The target is the bifunctional protein FolD from Phocaeicola vulgatus: MQLIDGKAISELVKQEIAAEVAGIVAKGGKRPHLAAILVGHDGGSETYVAAKVKACEVCGFKSSLIRYEADVTEEELLAKVRELNEDADVDGFIVQLPLPKHISEQKVIETIDYRKDVDGFHPINVGRMSIGLPCYVSATPNGILELLKRYHIETQGKKCVVLGRSNIVGKPMASLMMQKAYPGDATVTVCHSRSKDLVKECQEADIIIAALGQPNFVKAEMVKEGAVVIDVGTTRVPDATKKSGFKLTGDVKFDEVAPKCSYITPVPGGVGPMTIVSLMKNTLLAGKKAIYK

The starting design is an 80-residue minibinder: GTKTIRVEFDLDIYGVIDEILDQADALPPGDILLVIANELDMLFNLVVKEIAKLGKYVVKPFKRNGVNVIRLRRKTKSDN

The predicted pose of the binder on its target:
């Protein structure tokens, strides 16, 4: 079993980005500029936004953080989105999800100019990704591809089971893993709560991508020997053995599953850091006008 | 006495908190732990809030030379 060290890979990629940005600036070019909107005080959202802002500093990007209280109106938030769309200095921006219930997430996503949608959530970027056109790929799926690539994990002809069908992970992963590319060329099965025999599909899988948001869902009996397991889950779970009272837990029962795997991501330190670095990669592309002009 | 540590926060804030508290609990009664955290106010304040919610520590955030610092000691009977 080999651990897929997403923390180490993310640091390496950020150093690569920082060197490229330094080169751009040395030639008189503009620093890429990422803006982030955060609504409310959800601890997970605050943690991810803080990591994104810190990563911008490491990469040499300009970073703007816009905060609202949870009672911000949908119209006020949309007005800020439109402002960022028109701000020529902002190369890309994100609106950190989840949003409060009174704000339509889909309406916010669709209001973001797709040319600045560095999270890759806008339907235009999703559609372009699905058919292989240049676009911003959503950060989590793109980060998973980077891990597979950096660890030279074979994907061609492999059975890949994606657990979960979300717009931000499951669906993009299914599209990306079946594409004529490396990583890719896999036979992909997407499983979800309505799937009849999810356990059997997992038992047959060469690669499992667990993105259900359900702690310890994937157990040893679901995983064949030599499988590759990618754990996307990050759930705060009470744990009386920890002085903080909590620990971060993935969708995979790591202690049971890891001994069976050829490769496995941990939680924390696997997919999470790669989500951050993938946003940095998209921001670099946005600053260079590499995707959209 | 006073012990000073430097901690870098990451996505696993619960692991960060556990490390901080292990250091605080290892000190003699009455001793102070200073945690230097060169982190954004938002993440720093989240960690401070989570430690304070435990009800077992006296927690005082402050800035020193523009850097976020936590002054931390275990609660005693005199704190109640």
């Amino acid at each position: 079993m080999q651990l897929i060290d997403g923390k180490a890979i993310s640091e390496l990629v950020k150093q690569e980005i920082a060197a490229e940005v330094a080169g751009i600036v040395a030639k008189g070019g503009k620093r890429p500029h990422l803006a982030a909107i955060l609504v409310g005080h959800d601890g997970g959202s605050e943690t991810y936004v803080a990591a994104k802002v810190k990563a911008c500093e490491v990469c040499g990007f300009k970073s703007s953080l816009i905060r609202y209280e949870a009672d911000v109106t949908e119209e006020e938030l949309l007005a800020k989105v439109r402002e960022l769309n028109e701000d020529a200095d902002v190369d890309g921006f994100i609106v950190q999800l989840p949003l409060p219930k009174h704000i339509s997430e889909q309406k916010v996503i669709e209001t973001i100019d797709y040319r600045k949608d560095v999270d890759g959530f806008h339907p235009i970027n999703v559609g372009r990704m699905s058919i292989g056109l240049p676009c911003y790929v959503s950060a989590t799926p793109n980060g998973i591809l980077e891990l597979l690539k950096r660890y030279h994990i074979e994907t061609q002809g492999k059975k890949c089971v994606v657990l979960g069908r979300s717009n931000i992970v499951g669906k993009p992963m299914a599209s990306l893993m079946m594409q004529k590319a490396y990583p890719g060329d896999a036979t992909v099965t997407v499983c979800h709560s309505r799937s009849k025999d999810l356990v059997k599909e997992c038992q047959e899988a060469d690669i499992i991508i667990a993105a259900l948001g359900q702690p310890n869902f994937v157990k040893a009996e679901m995983v064949k020997e030599g499988a590759v397991v990618i754990d996307v889950g990050t759930t705060r779970v009470p744990d009386a053995t920890k002085k903080s009272g909590f620990k971060l837990t993935g969708d995979v029962k790591f202690d049971e599953v890891a001994p069976k795997c050829s490769y496995i991501t941990p939680v924390p330190g696997g997919v999470g850091p790669m989500t951050i670095v993938s946003l940095m990669k998209n921001t670099l592309l946005a600053g260079k006008k590499a995707i959209y002009k | 006495g006073t012990k000073t540590i430097r901690v870098e926060f990451d996505l696993d804030i619960y692991g960060v908190i556990d490390e901080i508290l292990d250091q605080a609990d290892a000190l003699p009664p009455g001793d102070i732990l200073l945690v230097i955290a060169n982190e954004l106010d938002m993440l720093f304040n989240l960690v401070v809030k989570e430690i304070a919610k435990l009800g077992k520590y006296v927690v005082k955030p402050f800035k020193r030379n523009g850097v976020n610092v936590i002054r931390l000691r275990r609660k005693t009977k005199s704190d109640n």

The site has two main parts. A target helix carrying G43 through K54 meets binder L11, E39, L40, M42, L43 and L46. A lysine-rich target loop, K242 to S244, and its flanking strands meet the binder's first helix, including Y14, D18, D22 and D25. Separately, target K7 pairs with binder D10. All structures and binding effects here are computed, and none is measured.

## Trial 1: D12W

Following D12W, the binder is predicted to bind more strongly than the starting design. In this binder loop, aspartate rests against target P268 alone. Tryptophan keeps that contact and also reaches target R236, F246, K247 and L248, whose nonpolar portions probably suit its broad ring. W12 is carried forward.

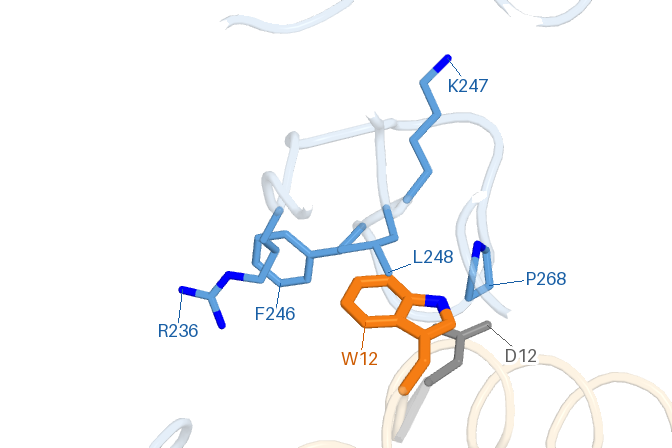
D12W beside target R236, F246, K247, L248 and P268, with the old side chain gray, the new one orange and target residues blue. These views use one predicted model apiece and draw its polar contacts as dashes; the description keeps to bonds found in a majority of the models.

## Trial 2: E39N

E39N versus the best design so far: weaker predicted binding. Binder E39 forms a salt bridge from its loop to target K54, whereas the shorter, neutral asparagine finds no lasting partner. Losing the charge pair is the likely cost, and E39 stays.

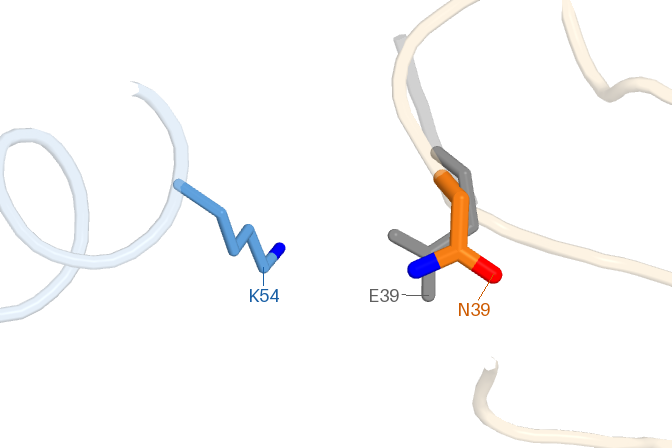
E39N with target K54.

## Trial 3: L43V

If L43V is introduced, binding is expected to improve. Leucine in the binder's second helix touches target T47 and A50, while valine touches only A50. The smaller side chain may fit more comfortably, but the contacts alone do not explain the gain. V43 is kept.

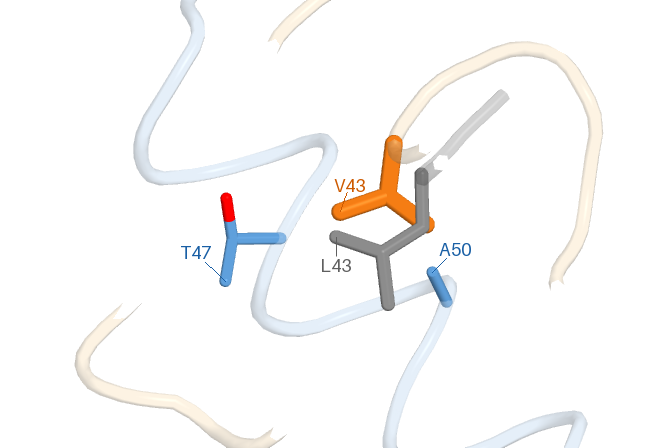
L43V with target T47 and A50.

## Trial 4: L54W

Following L54W, modelled binding is far weaker. Binder L54, in the second helix, only grazes target K243 and S244. Tryptophan lies against both and hydrogen-bonds to the K243 backbone, while binder L11 loses target T47. The bulky ring may shift the binder enough to outweigh its added contacts. L54 stays.

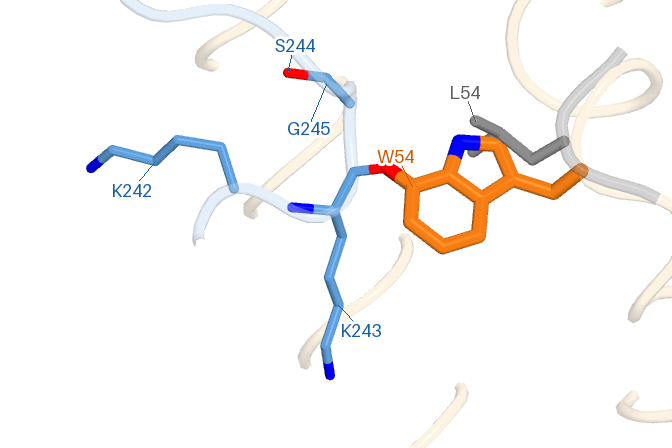
L54W beside target K242, K243, S244 and G245.

## Trial 5: E8N/L11F

E8N/L11F versus the best design so far: about equivalent in predicted binding. Both substitutions lie in a binder loop, and position 8 only brushes target K54 either way. Binder L11 contacts target T47, Y48, A51 and I276; F11 contacts Y48, G272 and P273, and its backbone hydrogen-bonds to T47. Binder I13 and V43 also gain contact with that threonine. The exchange appears even, and neither substitution is kept.

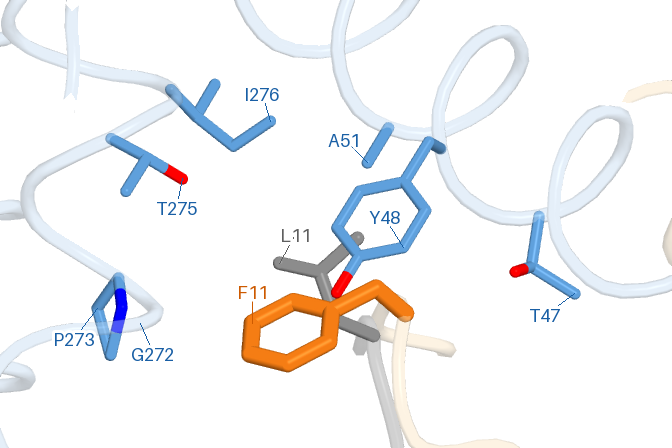
L11F among target T47, Y48, A51, G272, P273 and I276.

## Trial 6: W12D

If W12D restores the original loop residue, binding is predicted to weaken. Tryptophan covers target R236, F246, K247 and L248 in this model, while aspartate reaches only L248 and P268. This supports the idea that covering the target's strands matters. W12 stays.

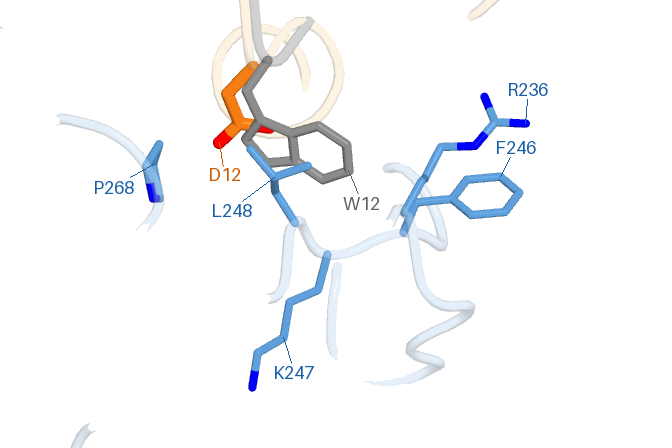
W12D with target R236, F246, K247, L248 and P268.

## Trial 7: M42Y

Following M42Y, the binder is predicted to bind far more weakly. From the second helix, methionine nestles among target L38, E46, V49 and A50, but tyrosine retains only E46. A flexible chain can probably follow this largely nonpolar surface where a rigid ring cannot. M42 is retained.

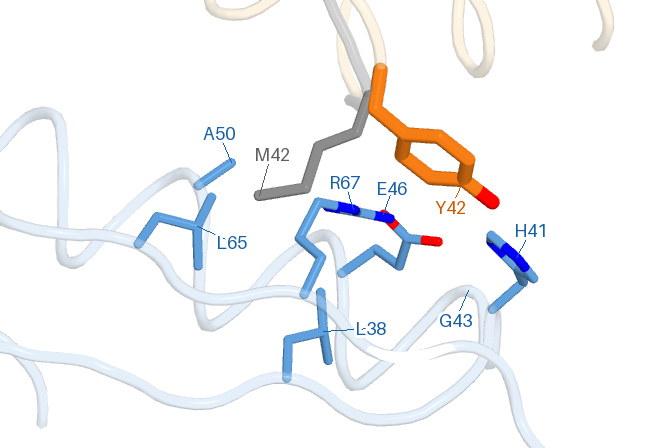
M42Y near target L38, E46, A50, L65 and R67.

## Trial 8: E8K/D25T

E8K/D25T versus the best design so far: stronger computed binding. Binder loop residue E8 skims target K54, while K8 has no stable contact. In the first helix, T25 still touches target K243 but gives up the salt bridge that D25 makes with it.

Elsewhere, binder N38 gains a backbone hydrogen bond to target K54, binder L40 loses target A50, and binder D22 loses its packing against target K243 while remaining charge-paired. A small repositioning may account for the gain, but neither substitution can be credited alone. Both are carried forward.

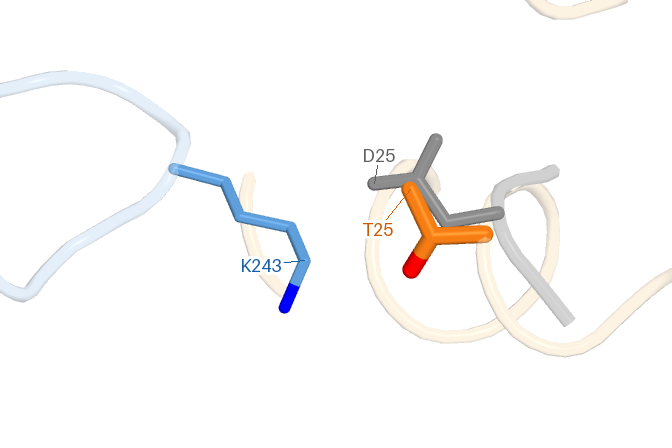
D25T with target K243.

## Trial 9: W12D

If W12D is introduced into this updated design, binding is again expected to weaken. Aspartate keeps target L248 and P268 but loses R236, F246 and K247. The preference for tryptophan holds in both backgrounds, and W12 stays.

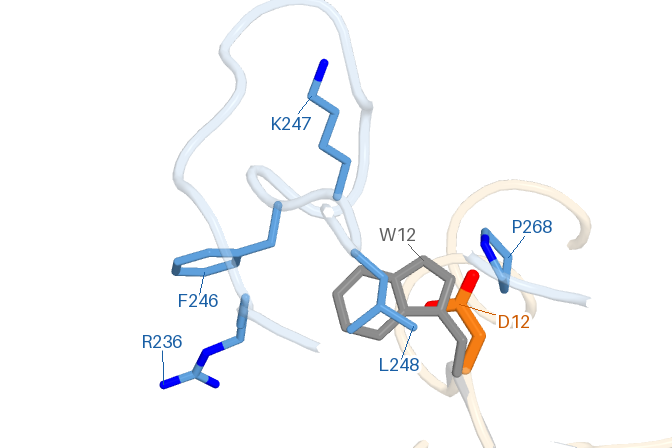
W12D beside target R236, F246, K247, L248 and P268.

## Trial 10: D10K/I13F

Following D10K/I13F, predicted binding is far weaker. Binder loop residue D10 forms a salt bridge with target K7, whereas K10 merely brushes target T47. In the first helix, F13 meets T47 more fully than I13 does, and binder W12 loses target P268. Reversing a charge that faces a lysine is a plausible cause, though the two effects are not separated here. Neither substitution is kept.

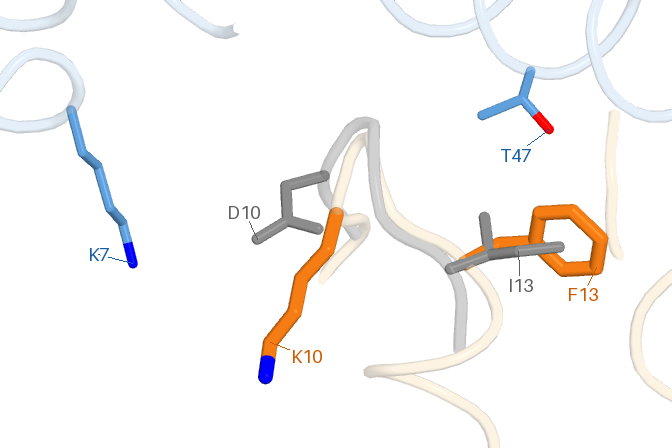
D10K/I13F with target K7 and T47.

## Trial 11: D10I

D10I versus the best design so far: weaker modelled binding. Isoleucine loses the salt bridge to target K7 and finds no steady replacement. Binder W12 again loses target P268, while binder L40 regains target A50. Removing the acid appears costly even without reversing its charge, so D10 stays.

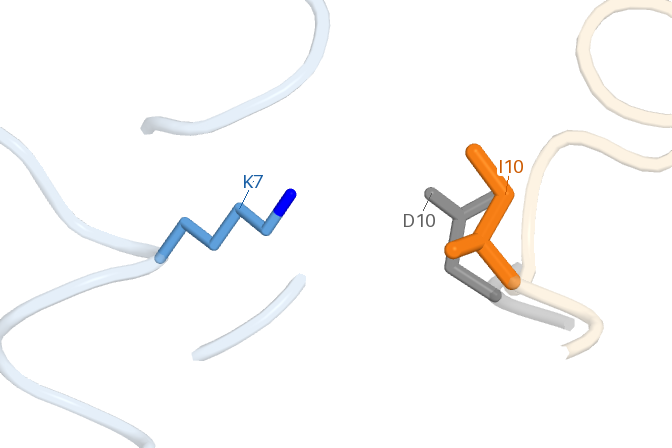
D10I with target K7.

## Trial 12: D18K

If D18K is introduced, binding is predicted to weaken greatly. From the first helix, D18 rests against target K242 and hydrogen-bonds to the backbone of K243 and S244, as well as to the S244 side chain. Lysine's side chain cannot accept such bonds and would bring positive charge to a positive loop. The variant cannot be placed reliably on the target, so this explanation rests on the old contacts. D18 stays.

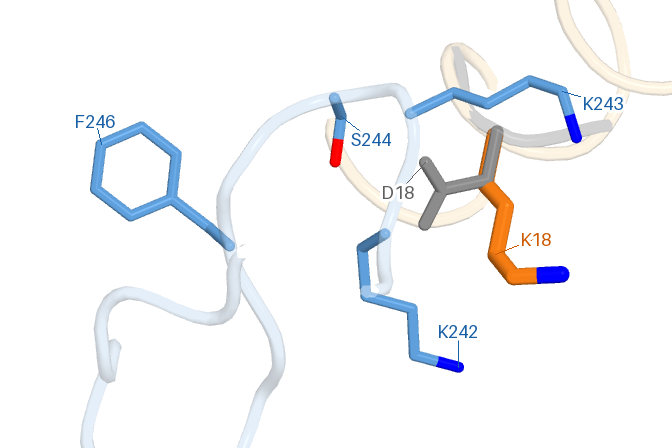
D18K laid onto the earlier design's pose, with target K242, K243, S244 and F246.

## Trial 13: D22L

Following D22L, computed binding is far weaker. Binder D22, one helical turn beyond D18, forms a salt bridge with target K243 that leucine cannot make. With D25 already replaced, this pairing may matter especially, although the variant's placement is too uncertain to tell. D22 is retained.

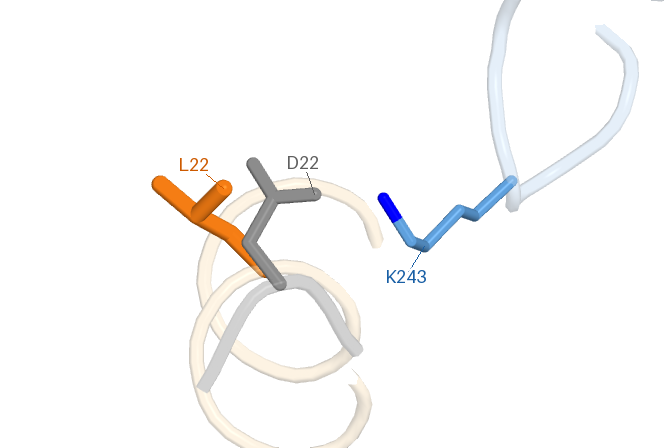
D22L laid onto the earlier design's pose, with target K243.

## Trial 14: D18W/L54V

D18W/L54V versus the best design so far: far weaker predicted binding. The pair replaces the aspartate that hydrogen-bonds to target K243 and S244 and shortens the leucine touching S244. No trustworthy bound arrangement emerges. Loss of binder D18 would fit the D18K result, but L54V is not tested alone. Neither substitution is kept.

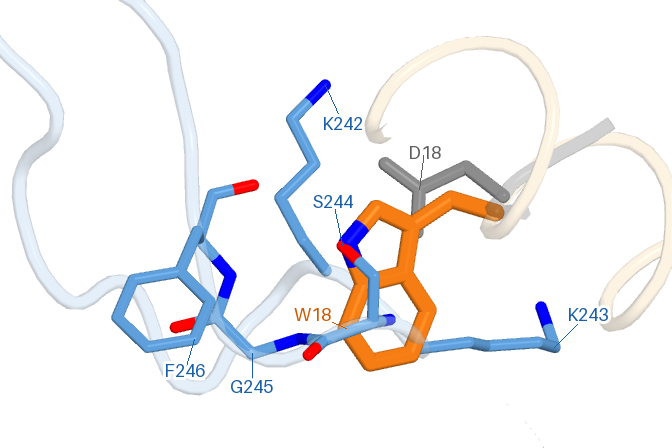
D18W laid onto the earlier design's pose, with target K242 through F246.

## The resulting design

The best design overall comes from trial 8 and carries E8K/D12W/D25T/L43V: GTKTIRVKFDLWIYGVIDEILDQATALPPGDILLVIANELDMVFNLVVKEIAKLGKYVVKPFKRNGVNVIRLRRKTKSDN

It is predicted to bind far more strongly than the starting design, and its interface is modelled with confidence.

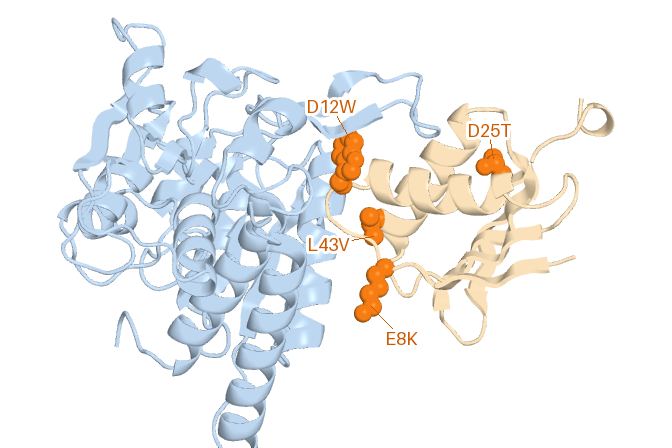
The whole final complex, with the target pale blue, the binder pale orange and side chains that differ from the start as orange spheres.

## What FolD wants from a binder

The predictions favor well-placed acids: binder D10, D22 and E39 for target K7, K243 and K54, respectively, and D18 for hydrogen bonds to the K243–S244 loop. The E39 pairing is less secure, being absent from the final model, and the acid at binder position 25 is dispensable, at least alongside E8K.

They also favor nonpolar side chains sized to each surface: a broad aromatic at binder position 12 for the target strands around F246, flexible methionine at 42 and compact valine at 43. Binder L11 sits by target Y48, and phenylalanine is tolerated there alongside E8N. Binder Y14 hydrogen-bonds to target R236 but is untested.

The changes to avoid, by these predictions, are removing the acids at binder positions 10, 18, 22 and 39, and placing bulky rings at 42 or 54, even where a ring adds contacts.